Reading the interface of a nanobody designed against holo-[acyl-carrier-protein] synthase

The starting design is a nanobody that lies across a largely helical, hydrophobic face of its target, holo-[acyl-carrier-protein] synthase from Pseudomonadota. All structures and binding effects here are computed predictions, not measurements.

The target sequence is: MTATHIAKPLGGILGHGLDVVDIREFSILFKEPALPFLDRYFTSKELAAAGTGVDRLARLAGRFATKEAVLKALGIGWGDGVSFTDVEVLTSNAGTPTVVLHRSLANLQIERHIESWLVSLSHAGNVAVASVIALGCVS

The starting nanobody is: QLQLVESGGGLVQAGGSLRLSCTASGSTDIMGWFRQGPGKEREFVASIDPDGRSTYYVDSVKGRFTISRDNAKNTLYLQMNSLKSEDTAVYYCAALSFPGPSMSVHWGKGTRVTVSS

Backbone model:
């Protein structure tokens, strides 16, 4: 009897999301002096990581795109107890972007067996883009 | 699809006052006023957070303009006092909306304000 080979399930990828933000449009609403609105959308860690230089709004736009991409990967929208700060975009010690989910999103990722996220984000010209992949344990 | 309709523009003498309104067809997040003078780029004037508590102004209008919103009526306001000739512009309402998975900035068609000296 040929042993049934155990193929690794393709379900190691549990979701994928992609989002693009126009930095000029983002900047219209989030320029100084409008920046106190930013704490509705970003945590203090995220605001600190964006810095104060000319690229600040582009870096925030990239993080915003990452939050949108996470919700797309989960197949859900904002609202119903889900806020923008429930997806926190951080930088690892190696300088790579990571995400931490909070509150109801943290519970949702446990329910869906999501263990980690691959995150890539970049900006160039007037465009910020983010791609995320939800990764899970094979049972 | 979110629609924004401005009203209240007109001709006013310097030192006078004018109140602009912008009615949204649905729920909005951050709202603001922008303006475009003749031959100039569109510039930020004022913005207000969704609950109406935090307001922000470009320096040239601080102390003269007041932004407010009435969420029960989906209406944004701009009270403009002590108007100057440099305030002459088309004033645009803008609103941020998060329908579905994408951020959207929505614009009205504008209302003209002319300040005569």
């Amino acid at each position: 009897m040929t042993a049934t080979h155990i193929a690794k399930p393709l379900g190691g990828i549990l979701g994928h999301g992609l989002d693009v933000v126009d930095i000029r449009e983002f900047s219209i609403l989030f320029k100084e002096p409008a920046l106190p609105f930013l704490d509705r959308y970003f945590t203090s860690k995220e605001l600190a990581a964006a810095g104060t230089g000319v690229d600040r709004l582009a870096r925030l736009a990239g993080r915003f795109a990452t939050k949108e991409a996470v919700l797309k990967a989960l197949g859900i929208g904002w609202g119903d107890g889900v806020s923008f700060t429930d997806v926190e975009v951080l930088t690892s010690n190696a300088g790579t972007p990571t995400v931490v989910l909070h509150r109801s999103l943290a519970n949702l990722q446990i329910e869906r067996h999501i263990e980690s996220w691959l995150v890539s984000l970049s900006h160039a010209g007037n465009v910020a883009v983010a791609s995320v992949i939800a990764l899970g344990c094979v049972s | 699809q979110l629609q924004l309709v401005e009203s209240g523009g007109g001709l006013v003498q310097a030192g006078g006052s004018l109140r602009l309104s912008c009615t949204a067809s649905g729920s909005t997040d951050i709202m603001g006023w922008f303006r475009q003078g003749p031959g100039k780029e569109r510039e930020f004037v004022a913005s207000i957070d969704p609950d109406g508590r935090s307001t922000y102004y470009v320096d040239s209008v601080k102390g003269r303009f007041t932004i407010s919103r009435d969420n029960a009526k989906n209406t944004l306001y701009l009270q403009m006092n002590s108007l100057k000739s440099e305030d002459t512009a088309v004033y645009y309402c803008a609103a941020l909306s998060f329908p579905g998975p994408s951020m959207s900035v929505h614009w009205g068609k504008g209302t003209r304000v002319t300040v005569s000296s």

Numbering runs sequentially along each chain, not by an antibody scheme. The binder's I30, S47, D49 and S54 gather around target F37, while its D29 forms a salt bridge with target R40. From the binder's long third loop, L96 rests on target L29 and F30, F98 on target W78 and F84, and M103 on target F26 and F64. Each mutant is compared with the parent sequence, meaning the best design up to that point.

What happens with I30L? The mutation is predicted to be harmless but no improvement, so the parent sequence stays. Binder I30 lies against target F37 and Y41. Leucine is similarly hydrophobic, but the mutant cannot be placed reliably enough to say whether it keeps those contacts.

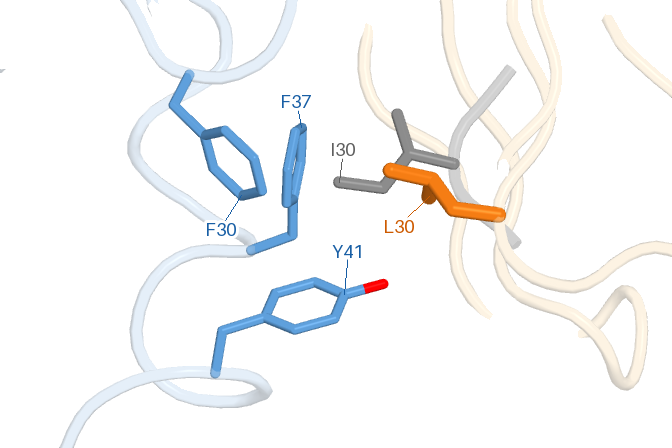
I30L is shown near target F30, F37 and Y41, with the old side chain gray, the new one orange and the target's residues blue. Each close-up shows one of several predicted models, with close polar atoms joined by dashes; a bond that most other predictions lack is treated as absent in the text.

How do I30T, S54R, L96G and F98V fare together? Predicted binding is weaker, and the set is dropped. The original residues touch target L29, F30, F37, Y41, W78 and F84. Trimming hydrophobic side chains may uncover that surface, but the mutant's placement is uncertain and no single mutation can be blamed.

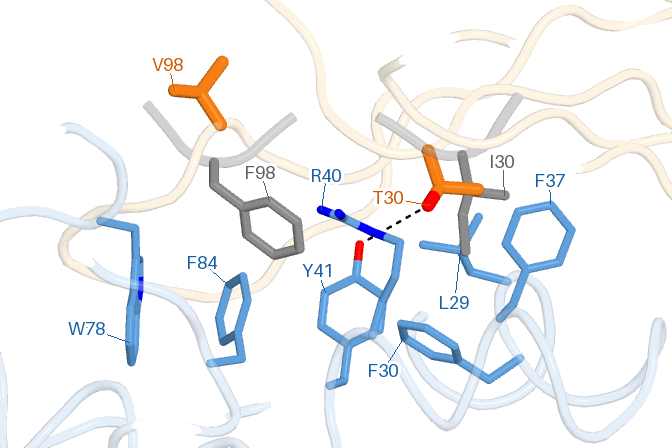
I30T and F98V are shown with target L29, F30, F37, R40, Y41, W78 and F84.

Does I48W make a difference? The predicted effect is about neutral, and isoleucine stays. Binder I48 only grazes target F37, so it may matter little to the interface. Where the tryptophan would sit is unresolved.

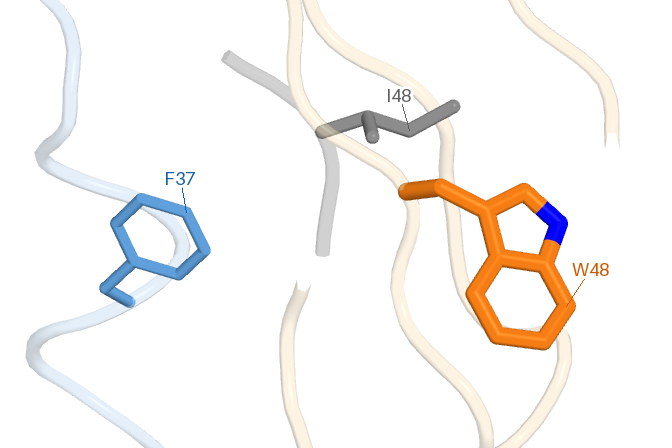
I48W is shown beside target F37.

What about D29Y? This is a predicted loss, and it is not kept. Binder D29 pairs with the positive charge of target R40 and hydrogen-bonds to target Y41. Tyrosine cannot supply that salt bridge, a plausible cause, although the mutant has no dependable bound structure.

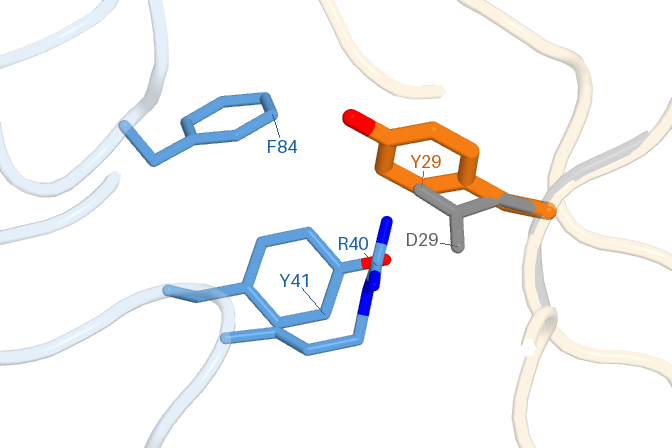
D29Y, laid onto the parent's pose, is shown with target R40, Y41 and F84.

What does P99E do? It is predicted to be helpful and joins the parent sequence. Neither proline nor glutamate keeps a steady contact with the target, but nearby binder P101 now rests on target L71 and makes a backbone hydrogen bond to target W78. Removing a rigid proline may let the loop settle differently.

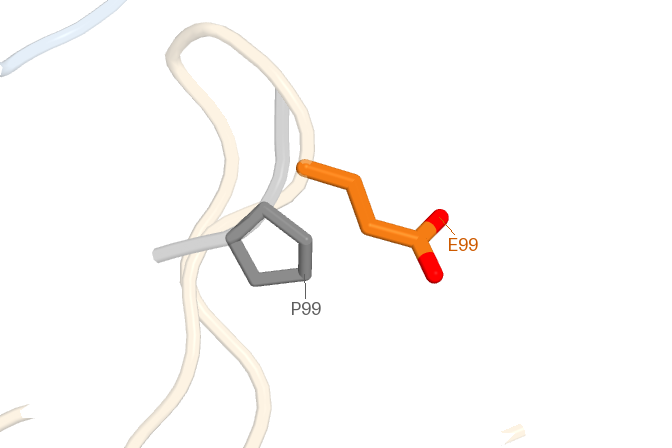
P99E is shown with no target residue close enough to draw.

And F98I, next door? The predicted effect is negative, so the parent sequence is unchanged. Binder F98 at this point touches target F64, W78 and F84. Isoleucine loses F64, and binder P101 gives up its new contacts. In this pose, the larger ring appears to hold the loop against the target's aromatic cluster.

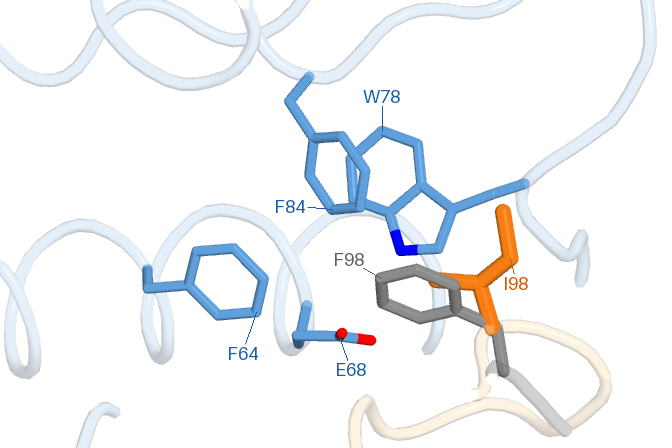
F98I is shown with target F64, E68, W78 and F84.

What follows from combining D49F, F98I, S102H and M103K? Predicted binding is stronger, and this mutant becomes the parent sequence. The nanobody shifts on the target. Where binder D49 only brushed target F37, F49 lies against F37, R40 and Y41, whose rings and flat guanidinium group suit an aromatic neighbour.

Meanwhile, binder I98 has no lasting contact, and H102, like the serine before it, only skims the target. Binder K103 touches target F64 and E68 but lacks methionine's contact with target F26 and its backbone hydrogen bond to E68. Binder I30 trades target Y41 for P33 and A34. F49 looks like a contributor, but this mutant alone cannot assign credit.

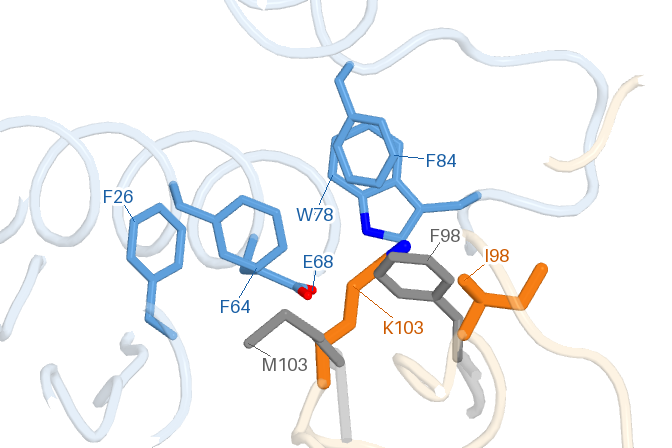
M103K and F98I are shown with target F26, F64, E68, W78 and F84.

How does the interface take L96F? The result is a large predicted loss, and leucine stays. Binder L96 sits on target L29 and F30, whereas phenylalanine meets I28, L29 and P33. Binder K103 gains a salt bridge to target D19, but binder D29 loses its hold on target Y41. The ring may unsettle the fit well beyond its own site.

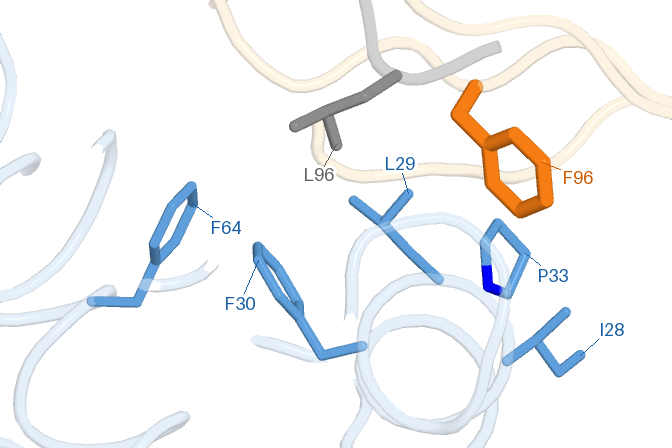
L96F is shown with target I28, L29, F30, P33 and F64.

What if F49D restores the original aspartate? Predicted binding is far weaker, with no trustworthy placement, so F49 is retained. This reversal isolates position 49 and suggests that, in this parent sequence, covering target F37, R40 and Y41 with a ring is worth much more than offering R40 a negative charge.

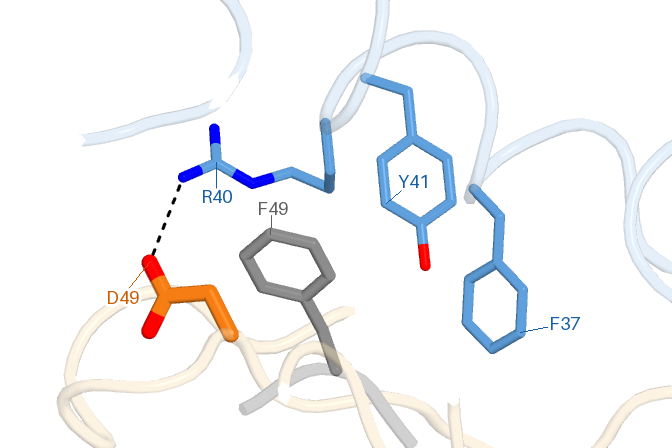
F49D is shown with target F37, R40 and Y41.

Does T55P matter? It is predicted to be very harmful and is discarded. Binder T55 hardly reaches target F37, and proline makes no steady contact. Yet binder I30 loses target F37, and binder Y56 loses target E32. Proline restricts the backbone and lacks an amide hydrogen, so it may distort the strand that positions its neighbours.

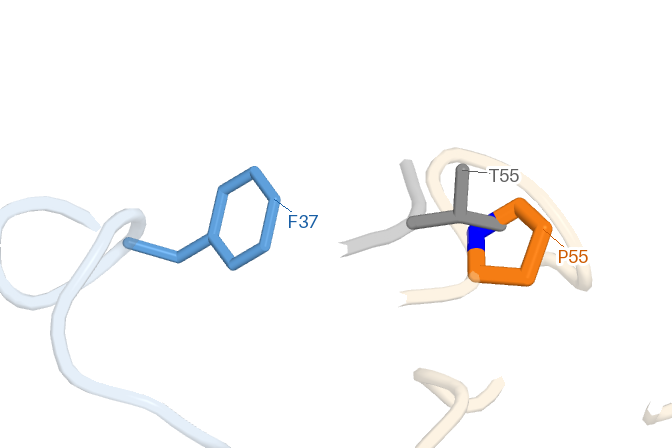
T55P is shown beside target F37.

What comes of P50Y, S54D, T55I and Y56W together? The mutant is far less likely to bind, by the model, and is set aside. Binder P50 and T55 touch the target only lightly, but S54 meets target F37 and hydrogen-bonds to R40, while Y56 covers target E32, P36 and F37. That arrangement may be disrupted, though no reliable structure shows how, or by which mutation.

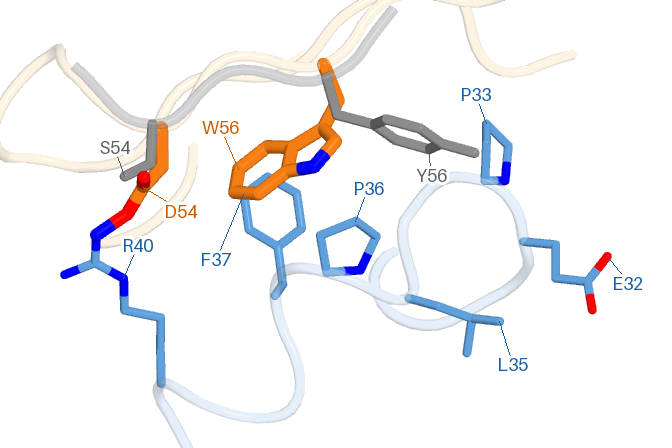
Y56W and S54D are shown with target E32, P33, L35, P36, F37 and R40.

How about A95M? The predicted effect is strongly negative, so alanine remains. Binder A95 makes only a glancing contact with target L29, and the mutant's position is unclear, so the contacts do not explain the loss. There may be no room for a longer side chain.

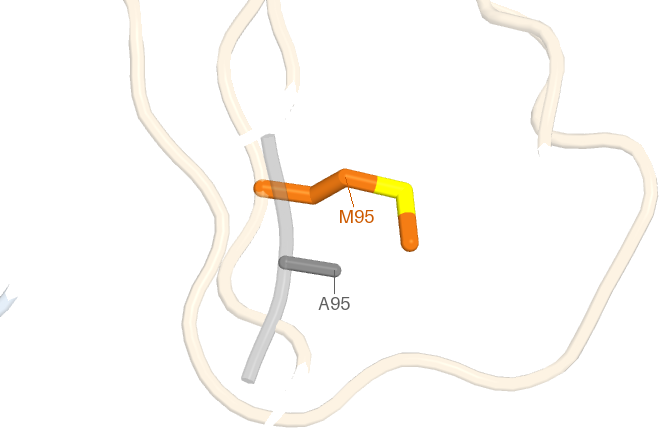
A95M is shown with no target residue near enough to include.

Where does L96W lead? It brings a predicted loss, milder than with phenylalanine, and leucine again stays. Tryptophan likewise meets target I28, L29 and P33 while missing F30. Binder Y56 also loses target F37, and binder V105 loses target L29. Since the larger ring does less harm, shape probably matters here as well as size.

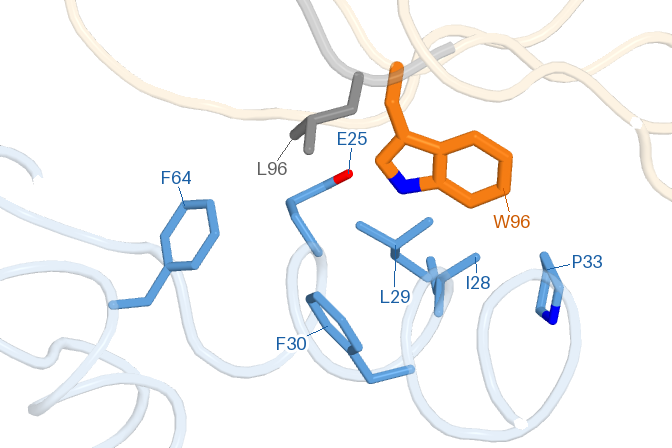
L96W is shown with target E25, I28, L29, F30, P33 and F64.

What is the effect of S47M? Predicted binding is much weaker, and serine is kept. Binder S47 nestles against target P33 and hydrogen-bonds to its backbone. Methionine has no hydroxyl and needs more space, either of which could matter, but its bound arrangement is uncertain.

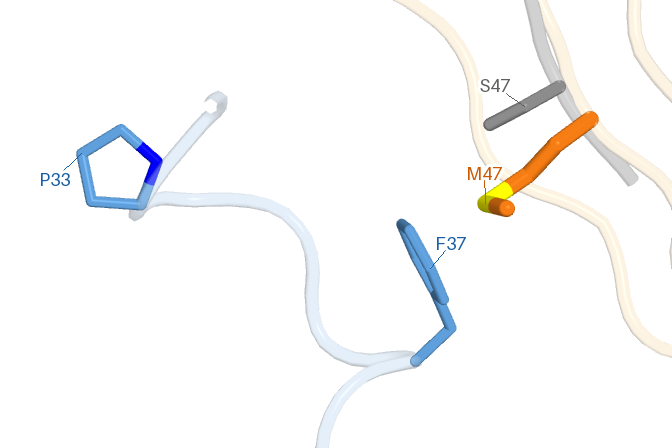
S47M is shown with target P33 and F37.

What does K103F bring? It is a predicted gain and enters the parent sequence. Binder K103 touched target F64 and E68. Phenylalanine reaches target V21, E25, F26, L29, F30 and F64, and makes a backbone hydrogen bond to E68. This mostly hydrophobic pocket plausibly suits a ring better than a charge, enough to offset binder F34 losing target I28 and binder L96 losing target F30.

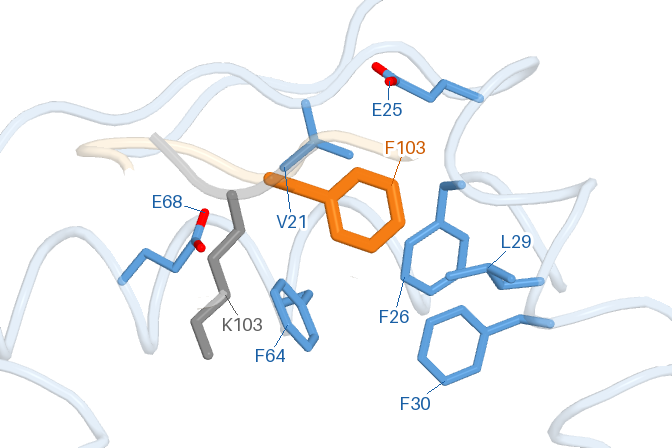
K103F is shown with target V21, E25, F26, L29, F30, F64 and E68.

How does a mutant with S54R, I98F, H102T and F103M compare? The set is predicted to be very harmful and is not adopted, even though F98 and M103 are starting residues. It removes the ring from the hydrophobic pocket and puts a positive charge where binder S54 bonded to target R40. Either could hurt, but the mutations come together and the complex cannot be modelled with confidence.

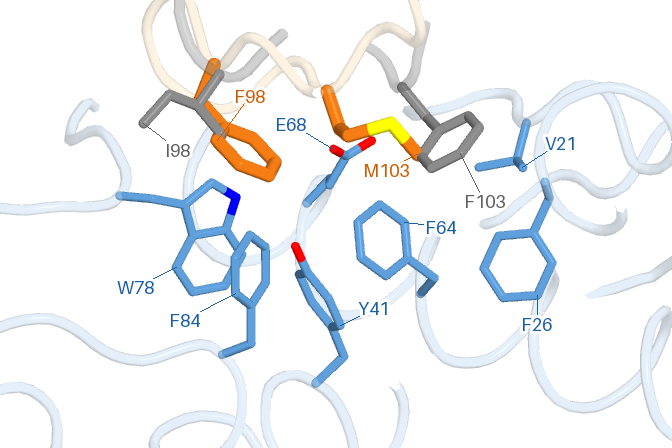
F103M and I98F are shown with target V21, F26, Y41, F64, E68, W78 and F84.

The best design overall is therefore the K103F mutant, which differs from the start by D49F, F98I, P99E, S102H and M103F. Its predicted binding is far stronger than the starting design's, and its interface is modelled confidently.

Its sequence is: QLQLVESGGGLVQAGGSLRLSCTASGSTDIMGWFRQGPGKEREFVASIFPDGRSTYYVDSVKGRFTISRDNAKNTLYLQMNSLKSEDTAVYYCAALSIEGPHFSVHWGKGTRVTVSS

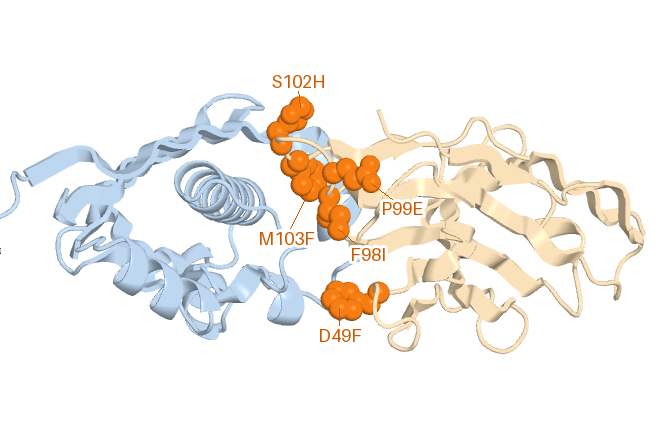
The whole final complex is shown with the target pale blue, the binder pale orange and the side chains that differ from the start as orange spheres.

So what does this target want from a binder? The predictions favor aromatic side chains at binder position 49, against target F37, R40 and Y41, and at binder position 103, in the pocket lined by target V21, F26, L29, F30 and F64. Around these, they favor keeping binder L96 on target L29, with hydrophobic I30 and aromatic Y56 flanking target F37. Small polar binder residues complete the modelled interface: D29 bonds to target Y41, S47 to the backbone of target P33, and D51 and S54 to target R40.

The predictions also prefer glutamate to proline at binder position 99, apparently for an indirect reason, while the value of a ring at 98 seems to depend on the pose. They argue against aromatic rings at binder positions 29 and 96, methionine in place of the small residues at 47 and 95, proline at 55, and a return to aspartate at 49.